User: What surface of the target does this binder cover?

Expert: The target is a PX domain-containing protein from Bilateria. The binder, a nanobody, covers a patch of strands and adjoining loops, together with the hydrophobic end of the target chain. All structures and binding effects here are model predictions, not experimental findings.

User: These are the sequences, each numbered sequentially, without antibody numbering.

Target: MATKAKQDKIWFFDVTDPQLHPNGFTIYRVTCKVFMINSPESLTETVVWKRYNDFKQLFKAMFSLHRALHRRDKFPEFAKPKVFGIFEESVIEERRQSALRLLRFISEQPHLSNSNVLRKFLEVVLYF

Starting binder: QVKLQESGGGLVQPGGSLRLSCASSVPISSFFQMGWYRQAPGKQRELVAGIANNGKTKYADSVKGRFTISRDDAKNTVFLQMNSLTTEDTAVYYCNALIPGSGRLEDYWGQGTQVTVSS

The predicted pose of the binder on its target:
């Protein structure tokens, strides 16, 4: 393993405010703040809303990328699919925490945080 | 209580233009999304255009290129510019908002404004 490259950006993620969508799924507010280490005035904030399936796709793509490039770091587990009880508060909270853990892990790994996978995930999606 | 008020409907000849407005009684900056739907007599209500809080838009295929949705957060208003109108566009047009609440998105509708395209 080469010396880990110094990260030049600071990423902050939060996953909050679960809401039941009229079409029968839960959405979560994802807040992303990022700035350059040597330029705190560069702070930008992005707020997007995402559902479990969006986080699951993010997980799969990031896991693939992580294994291809960095095989030594343990990748976090993600909340397993459920058939029933998806509207129970405990399931909603488990998924929120799992999404937050995933995003925090991504924030600590420059090869993940600089990826097109993260950029595409942070694009807004309209749910009709 | 959130209230949505549409305006700008009316009678117009084919090929003409109309601009619809939807004024909100509360700030729209925190809404999840807003949109325009329409319903012709005897038909199901259908999406026309939607807009997210960051300005990203989506259009029904039947109106793409002719209609433009936009928002003005300072005026708490969403607009639908309708160009190149045809008789197929005749309908009641409804403003819709999805707003975060206590654990569920709350769905709000205006009363509708009539658009009639007739030669």
């Amino acid at each position: 393993m080469a010396t880990k490259a110094k990260q030049d950006k600071i990423w902050f993620f939060d996953v909050t405010d679960p809401q039941l969508h009229p079409n029968g799924f839960t959405i979560y507010r994802v807040t992303c703040k990022v700035f350059m280490i040597n330029s705190p005035e560069s702070l930008t904030e992005t707020v997007v809303w995402k559902r479990y399936n969006d986080f699951k796709q993010l997980f799969k793509a990031m896991f693939s990328l992580h294994r291809a490039l960095h095989r030594r770091d343990k990748f976090p587990e993600f909340a397993k699919p459920k058939v029933f009880g998806i509207f129970e508060e405990s399931v909603i909270e488990e998924r929120r925490q799992s999404a937050l853990r995933l995003l925090r892990f991504i924030s600590e790994q420059p090869h993940l945080s600089n990826s097109n996978v993260l950029r595409k995930f942070l694009e807004v999606v309209l749910y009709f | 209580q959130v209230k949505l008020q549409e305006s700008g409907g009316g009678l117009v000849q084919p090929g003409g233009s109309l601009r619809l407005s939807c004024a909100s009684s509360v700030p729209i900056s925190s809404f999840f999304q807003m949109g325009w739907y329409r319903q012709a007599p005897g038909k199901q209500r259908e999406l026309v255009a939607g807009i997210a809080n960051n300005g990203k838009t989506k259009y029904a295929d039947s109106v793409k290129g002719r209609f433009t949705i936009s928002r003005d957060d300072a005026k708490n208003t969403v607009f639908l510019q309708m160009n190149s109108l045809t008789t197929e566009d005749t309908a009641v047009y409804y403003c819709n908002a999805l707003i975060p609440g206590s654990g569920r998105l709350e769905d709000y509708w205006g009363q509708g404004t009539q658009v009639t395209v007739s030669s």

How do they meet?

Expert: The binder's CDR3 runs along the target's Q19 to P22, making backbone hydrogen bonds and reaching I27 and W49. CDR2 and framework residue L47 meet the target's tail, V124 to F128, while CDR1 touches both areas. Each variant is compared with the parent sequence, the best design so far.

User: Can you tell me whether K to R at position 58 improves affinity?

Expert: No, predicted affinity is about steady. In CDR2, either side chain rests against the target's F128. Both are long and positively charged, so the swap probably changes little. The parent sequence keeps K58.

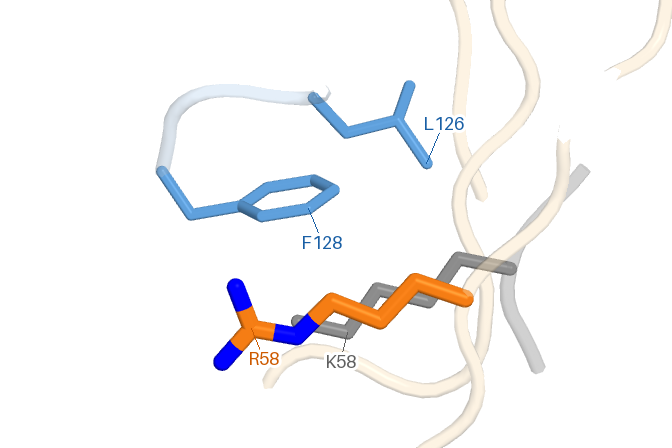
K to R at position 58 near the target's L126 and F128, with the old side chain gray, the new one orange and target residues blue. Dashes in these pictures mark polar contacts in a single prediction; the discussion ignores those that don't recur across predictions.

User: Consider I to V at position 51, T to H at 57 and L to I at 98. Do they raise, lower or preserve binding?

Expert: They lower predicted binding sharply. In the parent sequence, I51 and T57 of CDR2 only graze the target's L126, while L98 of CDR3 lies against its P22. The variant has no reliable pose, so there are no new contacts to interpret, and no single mutation can be blamed. None is kept.

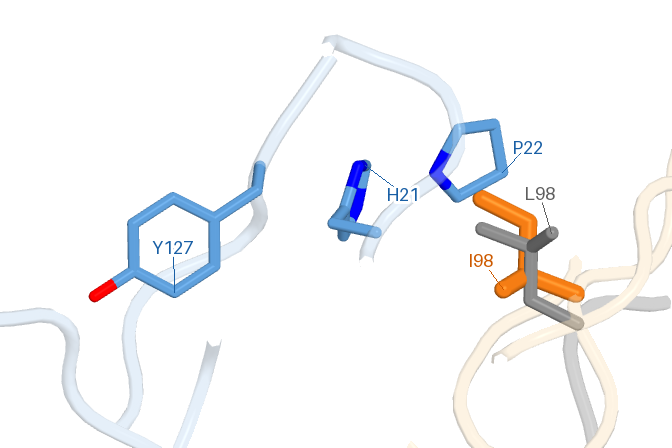
L to I at position 98, with the target's H21, P22 and Y127.

User: How would binding shift with F to L at position 32, N to T at 53 and K to L at 58?

Expert: It is predicted to strengthen. In CDR1, F32 contacts the target's H21, I27, W49 and Y127, whereas L32 keeps only W49. Position 53 has no steady contact either way, and L58 just brushes the target's L126 and F128.

The gains appear in CDR3: L98 reaches the target's H21, D107 meets its P22, and the L105 backbone hydrogen-bonds to its Q19. A smaller residue at 32 may let that loop settle closer, though no mutation is tested alone. All three enter the parent sequence.

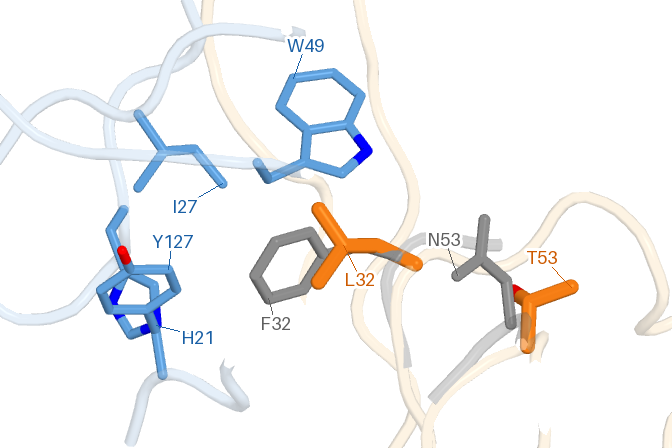
F to L at position 32 and N to T at 53, with the target's H21, I27, W49 and Y127.

User: True or false: I to V at position 51, A to Y at 52 and L to I at 58 together strengthen binding.

Expert: False; predicted binding gets much weaker. A52 touches just the target's L126, while Y52 spreads over V124, V125, L126 and F128 and hydrogen-bonds to the tail's backbone. I58 also lies against the target's L126 and F128, and V51 remains marginal.

However, the binder's Q33 and K56 lose their hydrogen bonds to the backbone of the target's Y127 and V124, and L98 leaves its H21. The new contacts may displace better ones. The set is dropped.

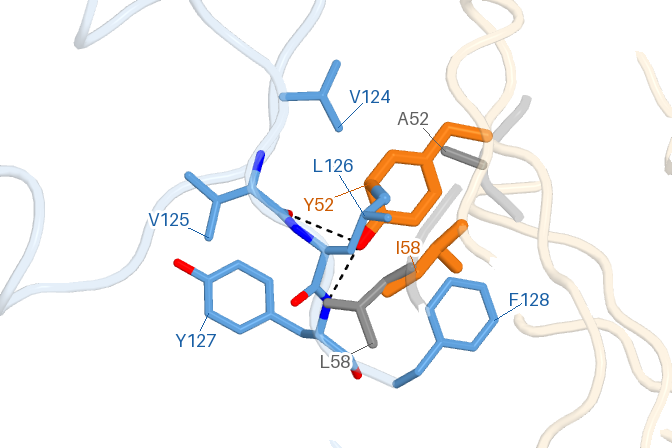
A to Y at position 52 and L to I at 58, with the target's V124 to F128.

User: If Q to W at position 33 were made, would binding suffer?

Expert: Yes, it is predicted to suffer. Q33 in CDR1 lies against the target's L126 and F128 and hydrogen-bonds to the backbone of its Y127. With tryptophan the binder takes a different pose, with W33 on the target's I10 and F35. The large ring probably cannot fit where the slim amide does, so Q33 stays.

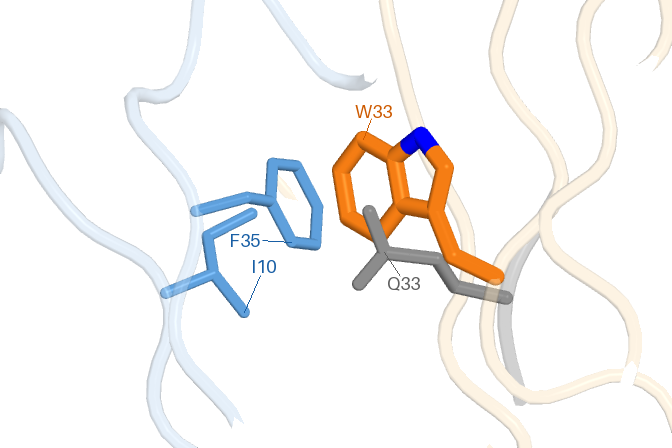
Q to W at position 33 near the target's I10 and F35, with the old binder laid onto the new pose.

User: Does I to F at position 51 make this a weaker binder?

Expert: Yes, a weaker one in the prediction. I51 grazes the target's L126, and F51 only grazes L126 and F128, while the binder's Q33 loses contact with L126. The ring may disturb its neighbours without earning a firm contact of its own. I51 stays.

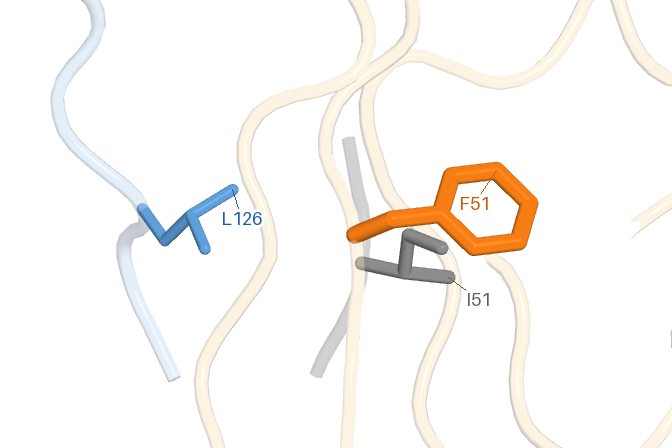
I to F at position 51, with the target's L126.

User: Can you tell me whether R to W at position 104 improves affinity?

Expert: No, predicted affinity drops. Either residue at this CDR3 position contacts the target's L20 and makes a backbone hydrogen bond to its Q19. The binder's L105 loses its own bond to Q19, but that small difference does not clearly explain the drop. R104 stays.

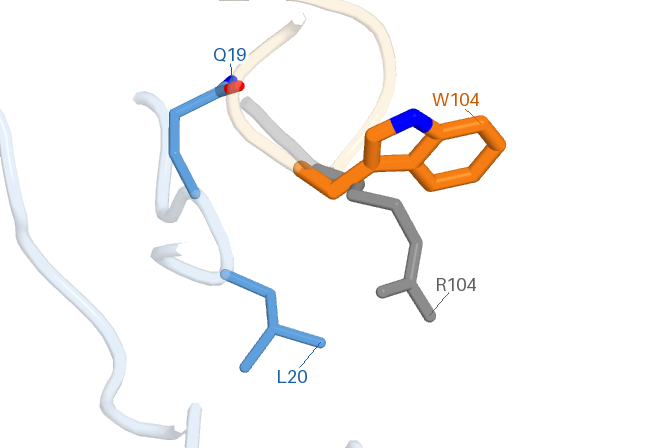
R to W at position 104, with the target's Q19 and L20.

User: Consider L to F at position 105. Does it raise, lower or preserve binding?

Expert: It lowers predicted binding greatly. L105 in CDR3 nestles among the target's Q19, H21, P22 and I27, and pairs backbone to backbone with its L20. F105 keeps that pairing and reaches the target's W49, but loses H21, P22 and the hydrogen bond to Q19. A flat ring seems to fit this spot less well than branched leucine, which is retained.

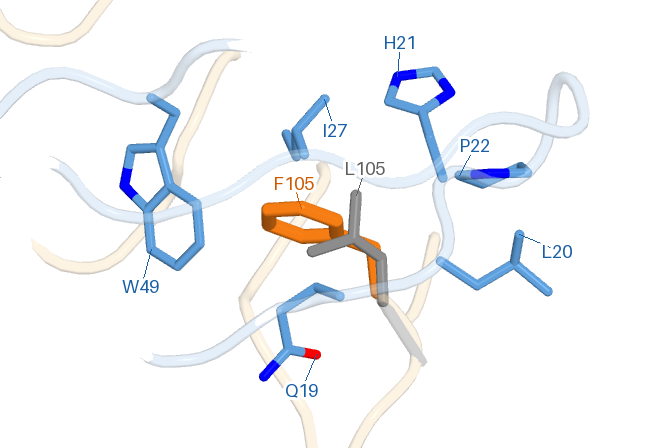
L to F at position 105, with the target's Q19 to P22, I27 and W49.

User: How would binding shift with L to I at position 32, R to Y at 104 and D to G at 107?

Expert: It would likely weaken, by the prediction. I32 still touches the target's W49, and Y104 keeps arginine's contacts with its Q19 and L20. G107 gives up the target's P22, as does the binder's L98, and L105 loses its hydrogen bond to Q19. Less cover on the proline may contribute, but the mutations' effects cannot be separated. None is carried forward.

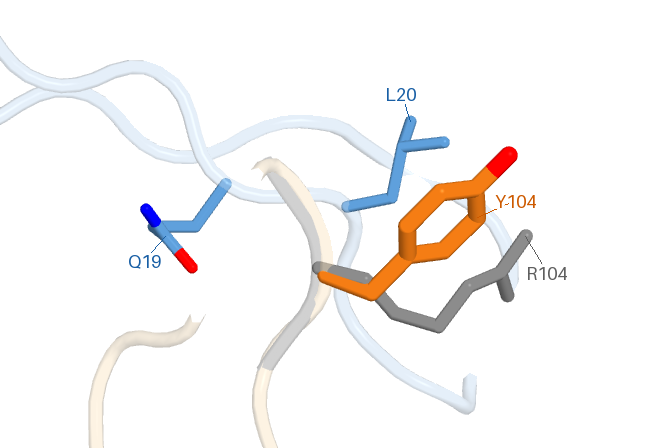
R to Y at position 104, with the target's Q19 and L20.

User: True or false: L to R at position 105 strengthens binding.

Expert: False; binding is predicted to be far weaker, and no dependable pose emerges. Arginine would bring a long, charged side chain to where leucine fits against the target's H21, P22 and I27. Both size and charge plausibly count against it. L105 stays.

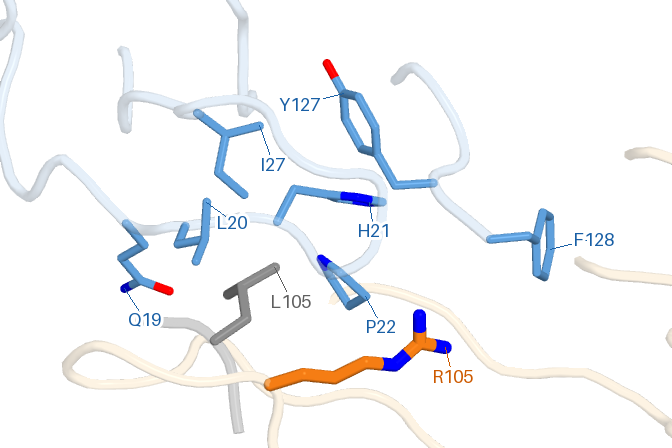
L to R at position 105, with the target's Q19 to P22, I27, Y127 and F128.

User: If L to W at position 105 were made, would binding suffer?

Expert: Yes, predicted binding suffers badly. W105 touches all of leucine's partners and adds the target's W49, but loses the backbone hydrogen bond to Q19. The binder's G103 replaces G101 in bonding to Q19, and K56 loses its bond to the target's V124. The bulky ring seems to shift the binder, even at the distant tail. The variant is dropped.

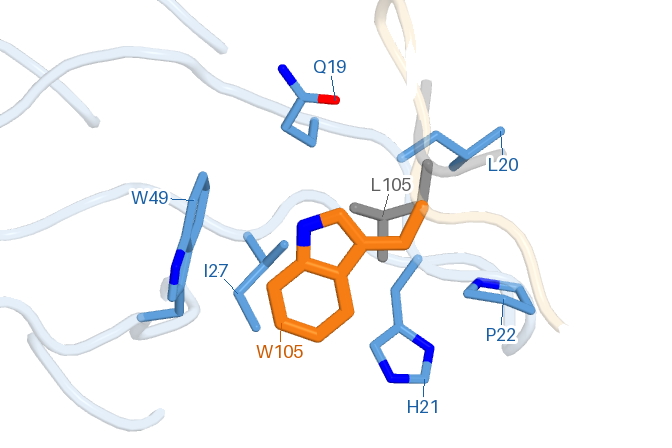
L to W at position 105, with the target's Q19 to P22, I27 and W49.

User: Does Q to Y at position 33 make this a weaker binder?

Expert: Yes, much weaker as modelled, with no trustworthy pose. Tyrosine can form hydrogen bonds, but its hydroxyl sits beyond a rigid ring. It probably cannot copy glutamine's fit between the target's L126 and F128 or its bond to Y127. Q33 stays.

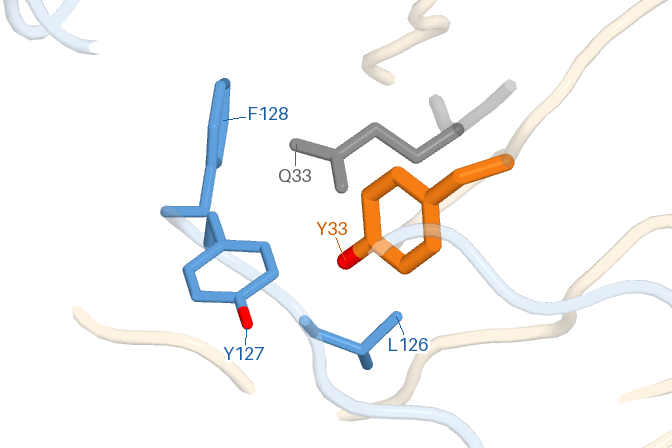
Q to Y at position 33, with the target's L126, Y127 and F128.

User: Can you tell me whether Q to F at position 33 improves affinity?

Expert: No, predicted affinity drops. The pose changes, and F33 meets the target's I10, F12 and F35 instead of its tail. All three aromatics lose the original pose, suggesting that this position needs glutamine's slimness, its hydrogen bond, or both. The parent sequence is unchanged.

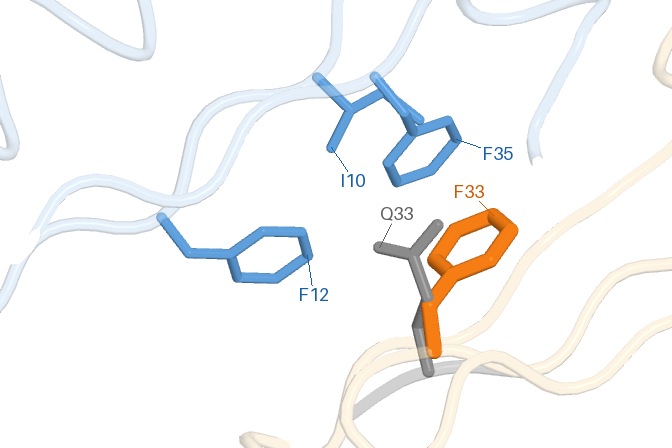
Q to F at position 33 near the target's I10, F12 and F35, with the old binder laid onto the new pose.

User: Consider E to G at position 106. Does it raise, lower or preserve binding?

Expert: It raises predicted binding. Neither residue at this CDR3 position steadily touches the target, and the binder's L105 even loses its hydrogen bond to the target's Q19, so that bond appears dispensable. The contacts do not explain the gain. Glycine removes a negative charge and frees the backbone, either of which might help. G106 joins the parent sequence.

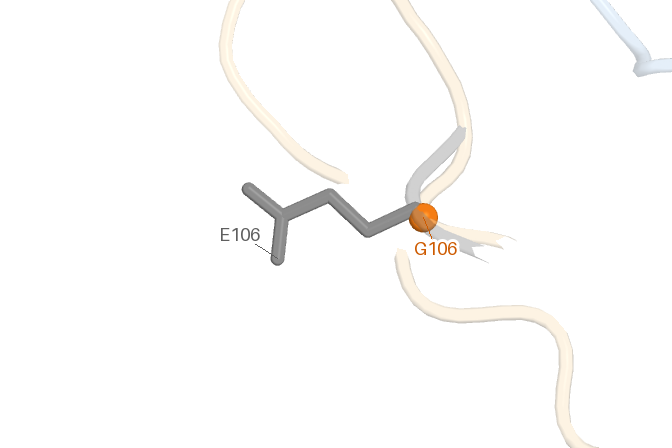
E to G at position 106, with no target residue close enough to be drawn.

User: How would binding shift with L to P at position 105?

Expert: It is predicted to weaken sharply. P105 touches only the target's Q19 and L20, giving up H21, P22, I27 and the backbone pairing with L20. Proline has no backbone NH to donate and restricts the loop, which likely explains this.

The binder's R104 also loses the target's Q19 and L20, and Q33 loses L126. New contacts from L32 to the target's I27 and from A52 to its V124 do not compensate. L105 stays.

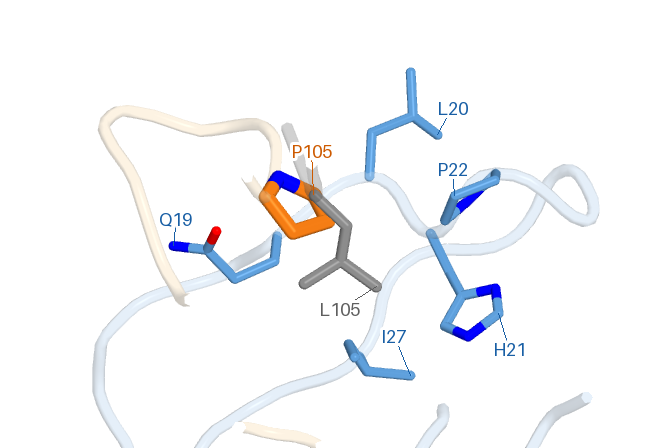
L to P at position 105, with the target's Q19 to P22 and I27.

User: True or false: G to R at position 50 strengthens binding.

Expert: False; predicted binding falls steeply, and the variant finds no convincing pose. G50 in CDR2 lies just within reach of the target's L126 and F128. Having no side chain may leave room for these hydrophobic residues, which a large, charged arginine would crowd. G50 is kept.

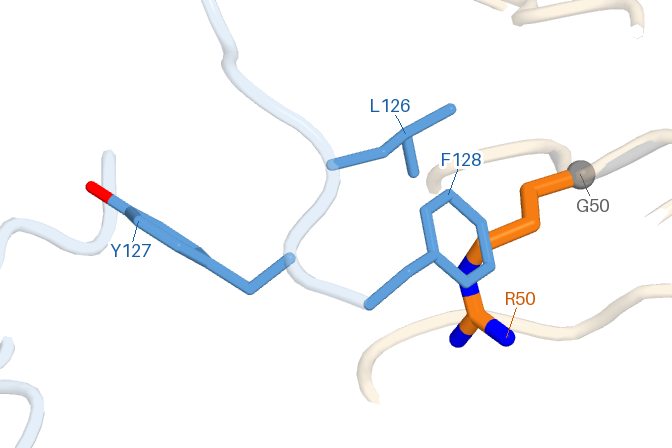
G to R at position 50 near the target's L126, Y127 and F128, with the variant laid onto the parent sequence's pose.

User: If A to L at position 52, R to I at 104 and D to Y at 107 were made, would binding suffer?

Expert: Yes, heavily in the prediction. L52 adds the target's V124 to alanine's contact with L126, and the binder's L58 now rests on L126 too. I104 keeps the target's Q19 and L20, and Y107 keeps its P22. Only the contact between the binder's L98 and the target's H21 is lost, so the contacts hardly explain so large a fall. All three are dropped.

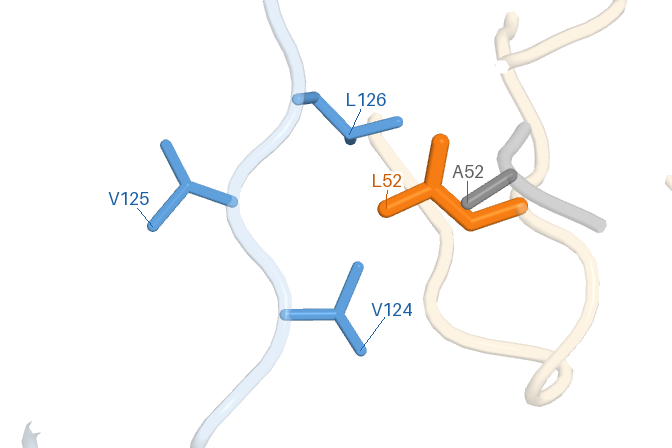
A to L at position 52, with the target's V124, V125 and L126.

User: Which design is best overall?

Expert: The one with F to L at position 32, N to T at 53, K to L at 58 and E to G at 106. It is predicted to bind far better than the starting binder, with moderate confidence in its modelled interface.

Final binder: QVKLQESGGGLVQPGGSLRLSCASSVPISSFLQMGWYRQAPGKQRELVAGIATNGKTLYADSVKGRFTISRDDAKNTVFLQMNSLTTEDTAVYYCNALIPGSGRLGDYWGQGTQVTVSS

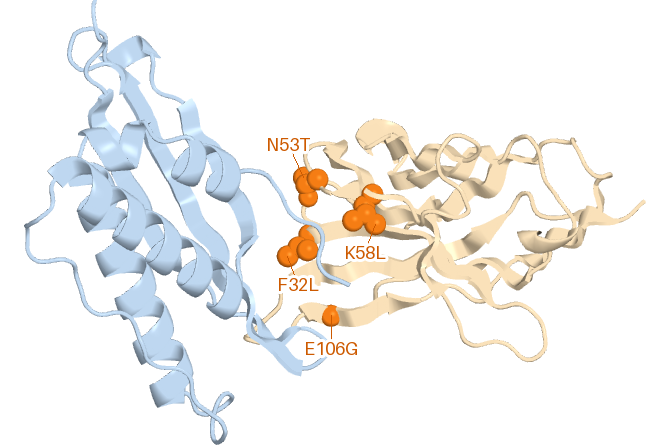
The whole final complex, with the target pale blue, the binder pale orange and side chains that differ from the start as orange spheres.

User: What does this target want from a binder?

Expert: The predictions favor a close fit at two places. Along the target's Q19 to P22, they favor backbone hydrogen bonds from the binder's G101, G103, R104 and L105. Leucine at 105 fares far better than aromatics, arginine or proline. The binder's L98 and D107 cover the target's P22, and L32 and P100 meet its W49. Beside these, glycine is favored over glutamate at 106.

At the target's tail, they favor the binder's Q33 and K56 hydrogen-bonding to the backbone, with L47, A52 and L58 against the hydrophobic side chains and glycine at 50.

The predictions argue against aromatics at binder positions 33, 51, 104 and 105, and against arginine at 50. Larger residues at 52 also fare poorly, though only tested alongside other mutations. On this surface, added bulk can make more contacts while predicted binding falls.